# Substitution notebook: a nanobody against RacP

The target was RacP, an actinomycete protein, modelled from a sequence that may cover only one of its domains. The binder was a nanobody (VHH) of 118 residues. Both chains are numbered sequentially from the first residue shown, so binder numbers do not follow an antibody scheme.

Target, RacP: MPRRARPLSEYYGDLVRAALIEARPSGLQTRQLVAATRLKPSQVARGVRHLRDVSAAEHLTPIIWGRRHGYVFSDDPADWIEYEKRQFHQLLGRLTRLITGTLDPHLARCPDDEWAQLAVAQLTGVRATLAQLTR

Starting nanobody: QVQLVESGGGLVQAGGSLRLSCVVSGSFSSKNPMGWYRQAPGKQRELVAAITSKRRLFYVDSVKGRFTISKDNAKKTVYLQMNSLKPEDTADYFCNLLVRGNDAILVWGQGTQVTVSS

Computed backbone of the complex, before any changes:
Amino acid sequence: MPRRARPLSEYYGDLVRAALIEARPSGLQTRQLVAATRLKPSQVARGVRHLRDVSAAEHLTPIIWGRRHGYVFSDDPADWIEYEKRQFHQLLGRLTRLITGTLDPHLARCPDDEWAQLAVAQLTGVRATLAQLTR
Amino acid sequence: QVQLVESGGGLVQAGGSLRLSCVVSGSFSSKNPMGWYRQAPGKQRELVAAITSKRRLFYVDSVKGRFTISKDNAKKTVYLQMNSLKPEDTADYFCNLLVRGNDAILVWGQGTQVTVSS
Repeated sequence: MPRRARPLSEYYGDLVRAALIEARPSGLQTRQLVAATRLKPSQVARGVRHLRDVSAAEHLTPIIWGRRHGYVFSDDPADWIEYEKRQFHQLLGRLTRLITGTLDPHLARCPDDEWAQLAVAQLTGVRATLAQLTR
Repeated sequence: QVQLVESGGGLVQAGGSLRLSCVVSGSFSSKNPMGWYRQAPGKQRELVAAITSKRRLFYVDSVKGRFTISKDNAKKTVYLQMNSLKPEDTADYFCNLLVRGNDAILVWGQGTQVTVSS
């Protein structure tokens, strides 16, 4: 469960959320959020984080991001799935590079390392799951 | 249409008190987020105090314990009580209000000047 957010993060989240609601059906890039809220870029970033950590679940409003539209509250589940699959694909790539770039050579040099054996076994399953979810 | 008018600024000696008012014309709710900001000459505008959508309060460290944000829903007014004023509190003070409805609207006032003399 998320910890209770600080009031400042909640306030920035309130402002960012309002700007995104007003912009619908369009999204807003970070620079547009700065203009709409009159917050600094770092404060906008805190607001977006609050939306992802707290407000989206509370209001059942999935927040998504795309290069073309920025941040947006879409009502179309297909947009949510597209964003989710993109995120899973990115995680799969990062996990794969951790395994091939660090864990595999680690085990090759230290084949009896029980921690590395466990990590590879567990992460192999996670990698398979992410590959399945991105199909 | 929602408008905000700040008042209550002025000249005061260090250690003194002022109460700023922000009167809302139009829609007003106890759930509307609101904030007080200030801008000193040559500096960027900064948040001073806020009330969130869940009615939680925030104060920047430099004013905590000295300033109190509050609202009076019946009068459609937001207040900033400023006690133990210091010369570094000298600034233009602005309120804002997030008006909720089908279309969320962020509204700003025009400001009120506070000058604290040493």

## The site

All structures and outcomes here were computed; each result is a predicted shift in binding, not a laboratory measurement.

The site centred on a target helix running from Pro7 to Glu22. Beside it lay the basic loop Arg4 to Arg6, a patch at Ala36 to Lys40, and Glu58 on another helix. In the starting model, the nanobody's CDR2 covered the first part of the helix: Thr52, Lys54 and Arg56 met target Glu10, Ser53 hydrogen-bonded to Asp14, and Phe58 rested on Leu8. Binder Pro33, Tyr37, Leu47, Ala50 and Asn96 gathered around target Tyr11. CDR3 residues Leu98, Ala104 and Leu106 reached Leu15, Ala18 and Thr37, while framework Arg45 and Trp108 lay against Arg38.

Every substitution below was made in the nanobody, on the current lead at that point.

## The mutants

### Arg56→Tyr, Asn96→Tyr, Ile105→Val

This triple mutant was predicted to diminish binding severely, and the starting design remained the current lead. Arg56 had paired with target Glu10 and hydrogen-bonded to the backbone of Ala5; Asn96 had hydrogen-bonded to Tyr11; Ile105 had only grazed Glu22. The model settled on no reliable interface for the mutant. Losing the charge pair at 56 may have contributed, but the three changes cannot be separated.

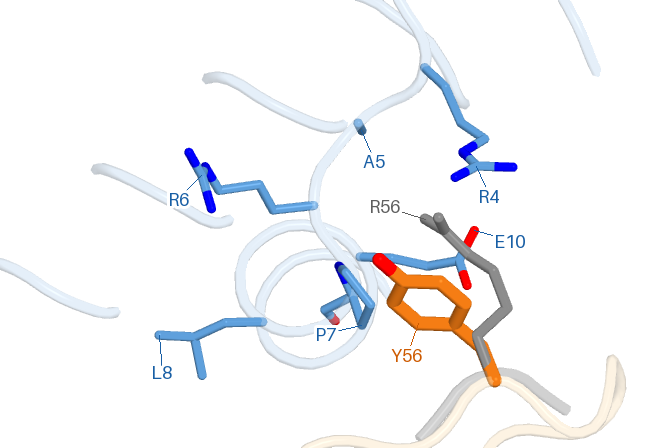
Arg56→Tyr, laid onto the earlier design's pose, with the old side chain gray, the new one orange and target residues, including Arg4, Pro7 and Glu10, blue. Only one of the repeated predictions is pictured each time, with dashes for its possible hydrogen bonds; a bond that most other predictions lack is treated as absent in the text.

### Arg56→Glu

Alone, this charge reversal left predicted binding essentially unchanged, so it was not carried forward. Arg56 had paired with target Glu10 but also sat near Arg4, a like charge. Glu56 kept contact with Pro7 and hydrogen-bonded to the backbone of Leu8. The pose shifted: Ser53 gained a hydrogen bond to Glu10, while Tyr37 lost its bond to Tyr11. These gains and losses may have roughly cancelled.

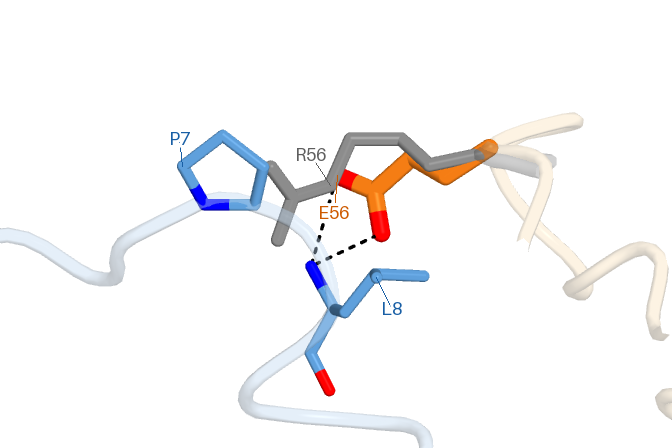
Arg56→Glu, with the old binder laid onto the new pose, beside target Pro7 and Leu8.

### Pro33→Gln

This single substitution brought a large predicted loss, and the current lead stood. Pro33, in CDR1, had rested against target Tyr11 and Asp14. With Gln33, no dependable placement of the nanobody emerged. A likely reason is that the longer, polar side chain suited the space beside the Tyr11 ring less well than compact, nonpolar proline.

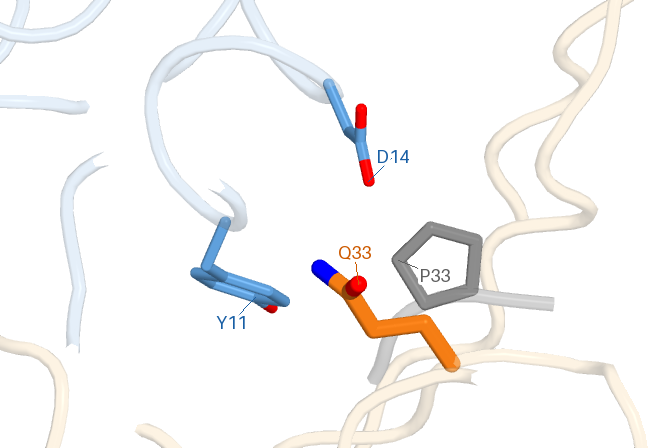
Pro33→Gln beside target Tyr11 and Asp14.

### Ser53→Thr, Leu98→Glu, Leu106→Tyr

Together these changes made the modelled interface deteriorate drastically; none was kept. Ser53 had hydrogen-bonded to target Asp14 through both backbone and side chain. Leu98 had touched Ala18, and Leu106 had covered Leu15 and Thr37. The mutant's binding mode could not be predicted with confidence. Placing a charge at 98, against nonpolar Ala18, is a plausible contributor, though not an isolated one.

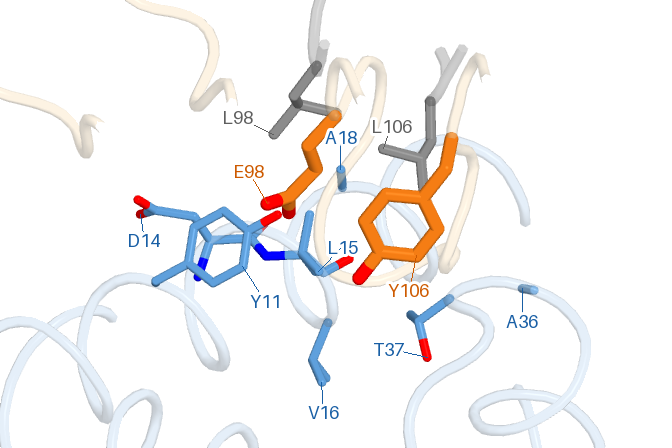
Leu106→Tyr and Leu98→Glu, laid onto the earlier design's pose, near target residues including Leu15, Ala18 and Thr37.

### Met34→Ala

The modelled interface improved, and Ala34 was carried into the new current lead. Position 34, in CDR1, lay at the margin of the interface: Met34 had only brushed target Tyr11, and Ala34 did the same. The contacts therefore do not explain the gain.

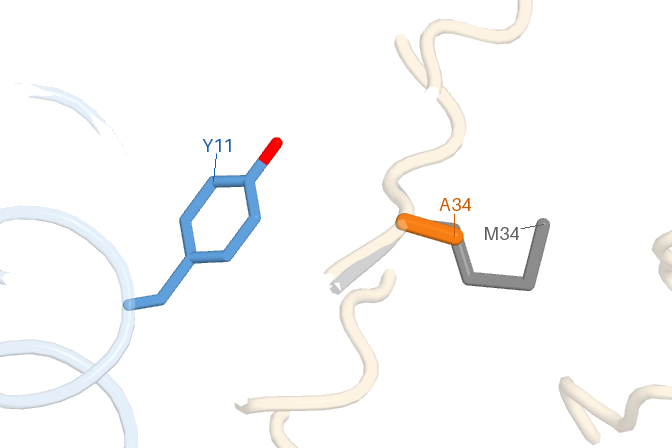
Met34→Ala near target Tyr11.

### Lys54→Arg, Phe58→Leu

This pair was predicted to diminish binding greatly, so the Ala34 lead was retained. Lys54 had formed salt bridges with target Glu10 and Glu58, and Phe58 had lain on Leu8. No trustworthy interface was modelled for the mutant. Arginine preserves the positive charge, whereas leucine removes an aromatic ring, so the change at 58 may have mattered; the pair does not prove it.

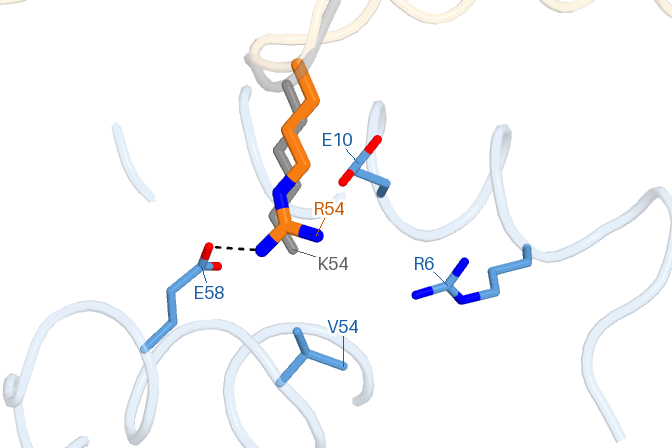
Lys54→Arg near target Arg6, Glu10, Val54 and Glu58.

### Phe58→Tyr, Ile105→Gly

This double mutant gave a clear predicted gain, and both substitutions joined the current lead. Tyr58 kept the aromatic contact with target Leu8. At the other position, Ile105 had packed against Glu22, which Gly105 merely grazed. Removing a greasy side chain from beside a charged residue may have helped, but the benefit belongs to the pair.

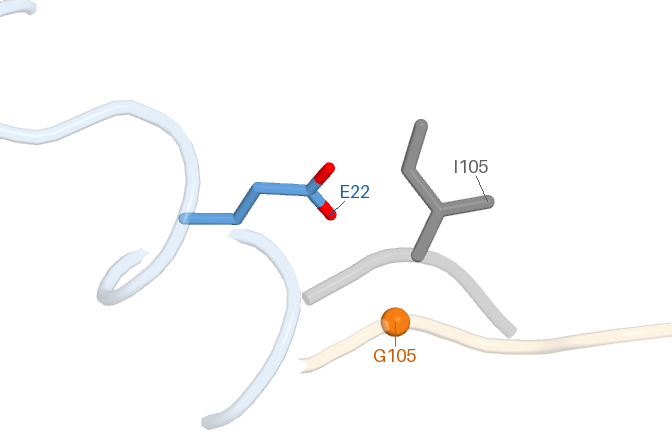
Ile105→Gly near target Glu22.

### Ala50→His, Thr52→Ala, Arg56→Lys

These three CDR2 changes caused a steep predicted loss, and the lead did not change. Ala50 had fitted against target Tyr11; Thr52 had touched Pro7, Glu10 and Tyr11 and hydrogen-bonded to Glu10; Arg56 had paired with Glu10. The mutant gave no pose firm enough to interpret. Alanine cannot replace threonine's side-chain hydrogen bond, and histidine adds bulk at 50, but neither effect was isolated.

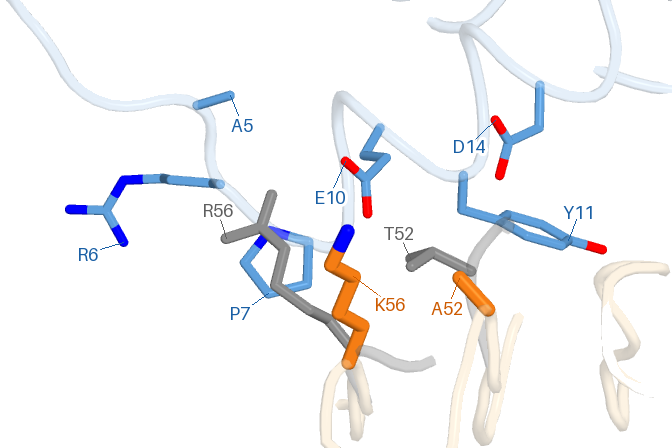
Arg56→Lys and Thr52→Ala, laid onto the earlier design's pose, near target residues including Pro7, Glu10 and Tyr11.

### Arg100→Phe

On its own, this substitution was predicted to be neutral, and it was set aside. Arg100, in CDR3, had no lasting contact with the target, and Phe100 found none either. That fits the lack of change.

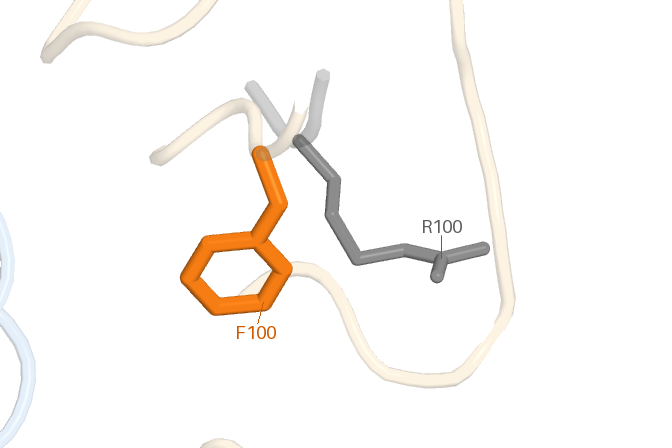
Arg100→Phe, with no target residue close enough to be drawn.

### Leu98→Ala, Arg100→Phe, Ala104→Gln

This CDR3 combination was predicted to boost binding, and all three substitutions entered the new lead. Ala98 touched target Ala18 more lightly than Leu98 had, and Gln104, like Ala104, only skimmed Glu22. Phe100 now reached Asp14, Arg17, Ala18 and Ile21, and Leu106 gained contact with Ala18. Shortening residue 98 may have let the aromatic ring settle on the helix, since Phe100 alone had made no such contacts.

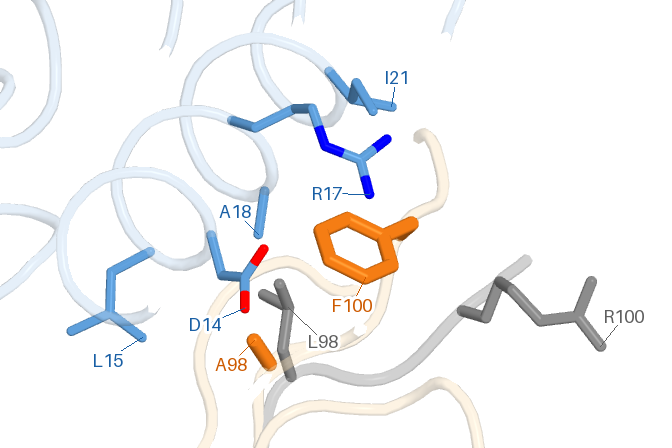
Arg100→Phe and Leu98→Ala, with the old binder laid onto the new pose, near target Asp14, Leu15, Arg17, Ala18 and Ile21.

### Leu106→Asn

Predicted binding held level, and Leu106 stayed in the lead. Leu106 had packed on target Leu15, Ala18 and Thr37. Asn106 kept only Leu15 among these, but its side chain hydrogen-bonded to the backbones of Leu15 and Ala36. The new polar contacts may have compensated for the lost nonpolar ones.

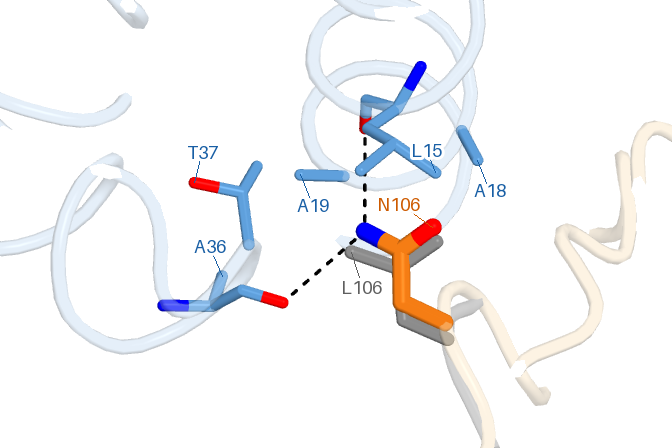
Leu106→Asn near target Leu15, Ala18, Ala19, Ala36 and Thr37.

### Tyr58→Val, Leu106→Phe

The modelled interface deteriorated, so neither change was adopted. Val58 still touched target Leu8 and added Pro7, while Phe106 spread over Leu15, Ala18, Ala19, Ala36 and Thr37. Elsewhere, Asn96 lost its hydrogen bond to Tyr11. Broader contact did not bring better predicted binding; losing the aromatic ring at 58 may have counted, though the two changes came together.

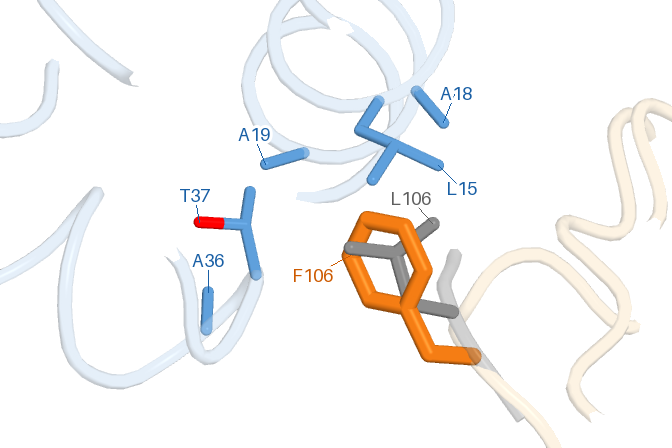
Leu106→Phe near target Leu15, Ala18, Ala19, Ala36 and Thr37.

### Lys54→Arg, Arg56→Glu, Phe100→Asp

This trio produced a predicted loss, and the lead carried on unaltered. Arg54 kept a salt bridge with target Glu10 but lost the one with Glu58 and came near Arg4, a like charge. Glu56 retained only Pro7. Asp100 paired with Arg17, giving up Phe100's contacts with Asp14, Ala18 and Ile21. One new charge pair apparently did not make up for the combined losses.

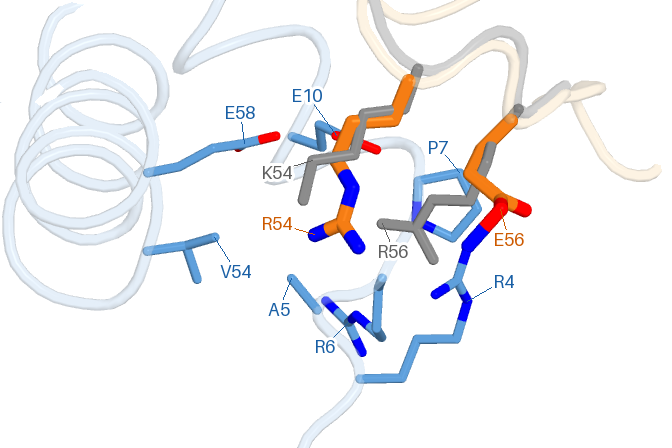
Lys54→Arg and Arg56→Glu near target residues including Arg4, Pro7, Glu10 and Glu58.

### Thr52→Asp, Tyr58→Asp, Gly105→Tyr

Predicted binding diminished, and the lead was unchanged. Asp52 still touched target Pro7, Glu10 and Tyr11 but lost the hydrogen bond to Glu10. Asp58 gained a salt bridge with Arg6, and Tyr105 packed on Ala18, Ile21 and Glu22. Phe100, meanwhile, lost Asp14. A plausible cost was the acidic side chain at 52 facing acidic Glu10, although the changes were not separated.

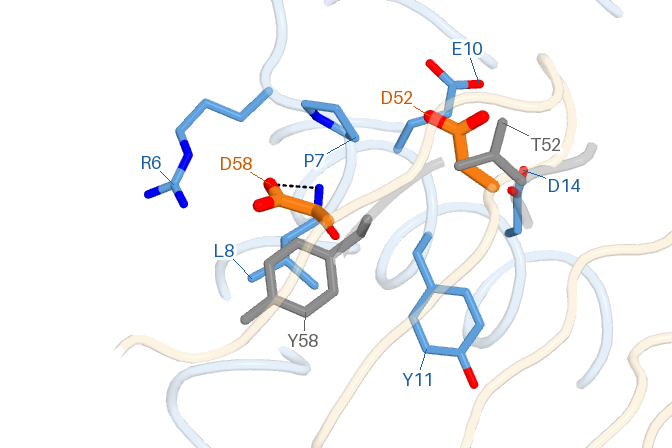
Thr52→Asp and Tyr58→Asp near target residues including Arg6, Leu8, Glu10 and Tyr11.

### Thr52→Asn, Val99→Tyr

This pair made no appreciable predicted difference and was not carried forward. Asn52 kept the hydrogen bond to target Glu10 and added one from its side chain to the backbone of Pro7. Tyr99 brushed Ala18 just as Val99 had. Keeping a neutral, polar side chain at 52 probably helped preserve the interface.

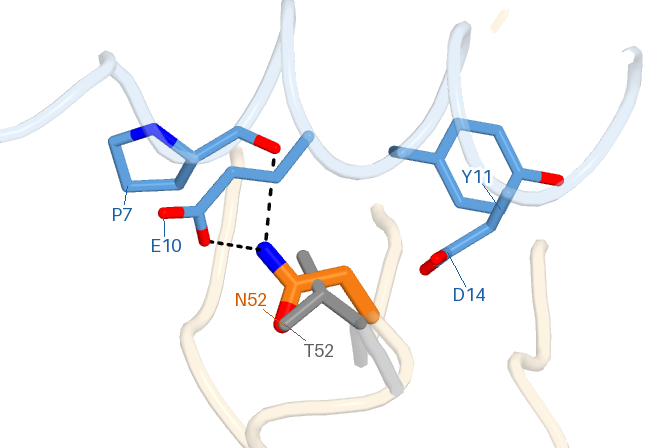
Thr52→Asn near target Pro7, Glu10, Tyr11 and Asp14.

### Lys54→Ser, Gly101→Ser, Leu106→Val

The modelled interface neither gained nor lost noticeably, and the lead remained in place. Ser54 gave up the salt bridges to target Glu10 and Glu58 but hydrogen-bonded to Glu10 through both side chain and backbone; Ser53 also gained a bond to Glu10. Val106 held Leu15 and Thr37 without Ala18, and Ser101 stayed peripheral. The new hydrogen bonds may have offset the lost charge pairs.

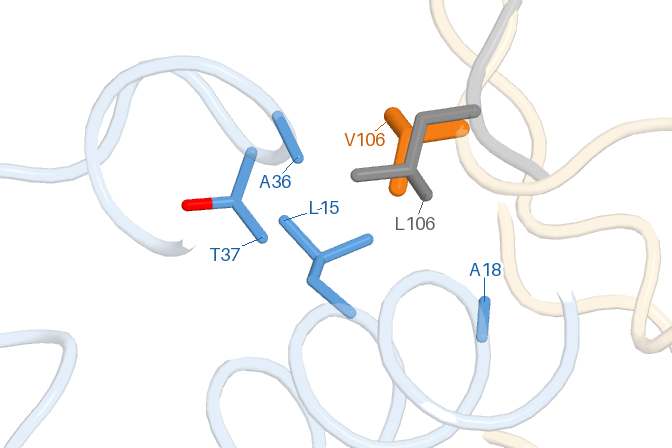
Leu106→Val near target Leu15, Ala18, Ala36 and Thr37.

### Leu57→Gly, Gly101→Ser, Leu106→Glu

This mutant showed a predicted loss, and the lead was kept. Glu106 only skimmed target Leu15, Ala36 and Thr37, where Leu106 had packed firmly on Leu15, Ala18 and Thr37. Tyr37 and Asn96 both lost contacts with Tyr11, while Phe100 shifted from Asp14 toward Ala19, Glu22 and Ala36. A charged side chain probably suited the largely nonpolar patch under 106 poorly, but Gly57 may also have contributed.

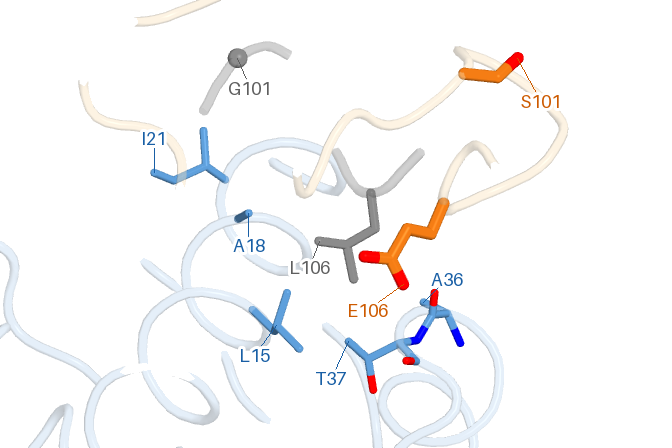
Leu106→Glu and Gly101→Ser near target Leu15, Ala18, Ile21, Ala36 and Thr37.

### Ala34→Met

Restoring the original methionine left predicted binding about where it was, and Ala34 was retained. Both side chains only brushed target Tyr11. The earlier gain from Met34→Ala was thus not mirrored by a loss here, so alanine's advantage may depend on the rest of the design.

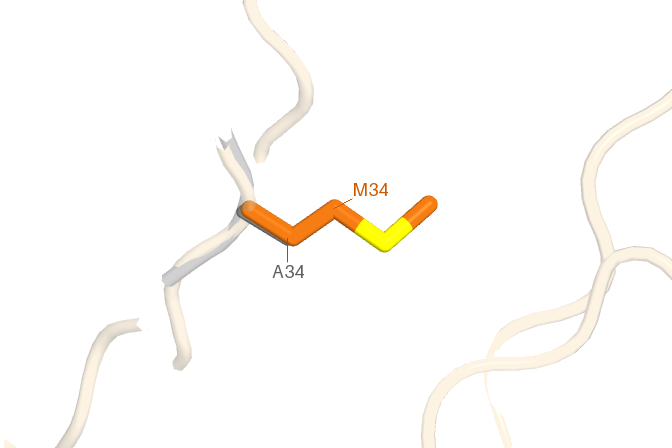
Ala34→Met, with no target residue close enough to be drawn.

## The final design

The overall best was the lead formed by the Leu98→Ala, Arg100→Phe, Ala104→Gln mutant, which also carried Met34→Ala, Phe58→Tyr and Ile105→Gly. Its predicted binding was far better than the starting design's, with a confidently modelled interface.

Final nanobody: QVQLVESGGGLVQAGGSLRLSCVVSGSFSSKNPAGWYRQAPGKQRELVAAITSKRRLYYVDSVKGRFTISKDNAKKTVYLQMNSLKPEDTADYFCNLAVFGNDQGLVWGQGTQVTVSS

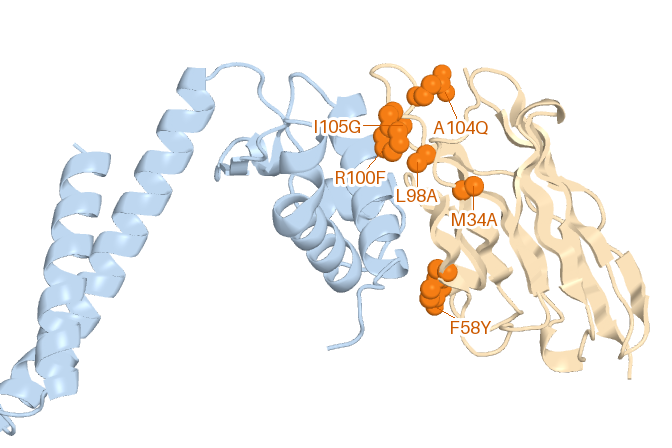
The whole final complex, with the target pale blue, the binder pale orange and the side chains that differ from the start shown as orange spheres.

## What this target wants from a binder

The predictions favor a compact, nonpolar residue at binder position 33, against target Tyr11; Pro33→Gln, tested alone, was severely unfavorable. Around it, Tyr37, Leu47, Ala50 and Asn96 complete the grip on Tyr11.

Facing Glu10, position 52 appears to want a neutral side chain that can hydrogen-bond: threonine or asparagine, rather than alanine or aspartate. Lysine at 54 can pair with Glu10 and Glu58, yet serine was tolerated alongside other changes, and both mutants with arginine there did worse. Arginine at 56 also pairs with Glu10, but glutamate alone was neutral, so that charge is not strictly required.

Position 58 favors an aromatic ring on Leu8, as every mutant that lost it fared worse, always in company with another change. Phenylalanine at 100 looks useful only in the right surroundings: it was neutral alone and part of a gain with Ala98 and Gln104. At 106, a modest side chain such as leucine, valine or asparagine suits Leu15 and its neighbours, while mutants with glutamate or a larger aromatic residue did worse, again never in isolation. Glycine at 105 belonged to a winning pair, and bulky tyrosine there to a losing trio.

The main things to avoid, as far as the predictions show, are an acidic side chain at 52 or against the nonpolar patch under 98 and 106, and the assumption that more contacts mean stronger predicted binding.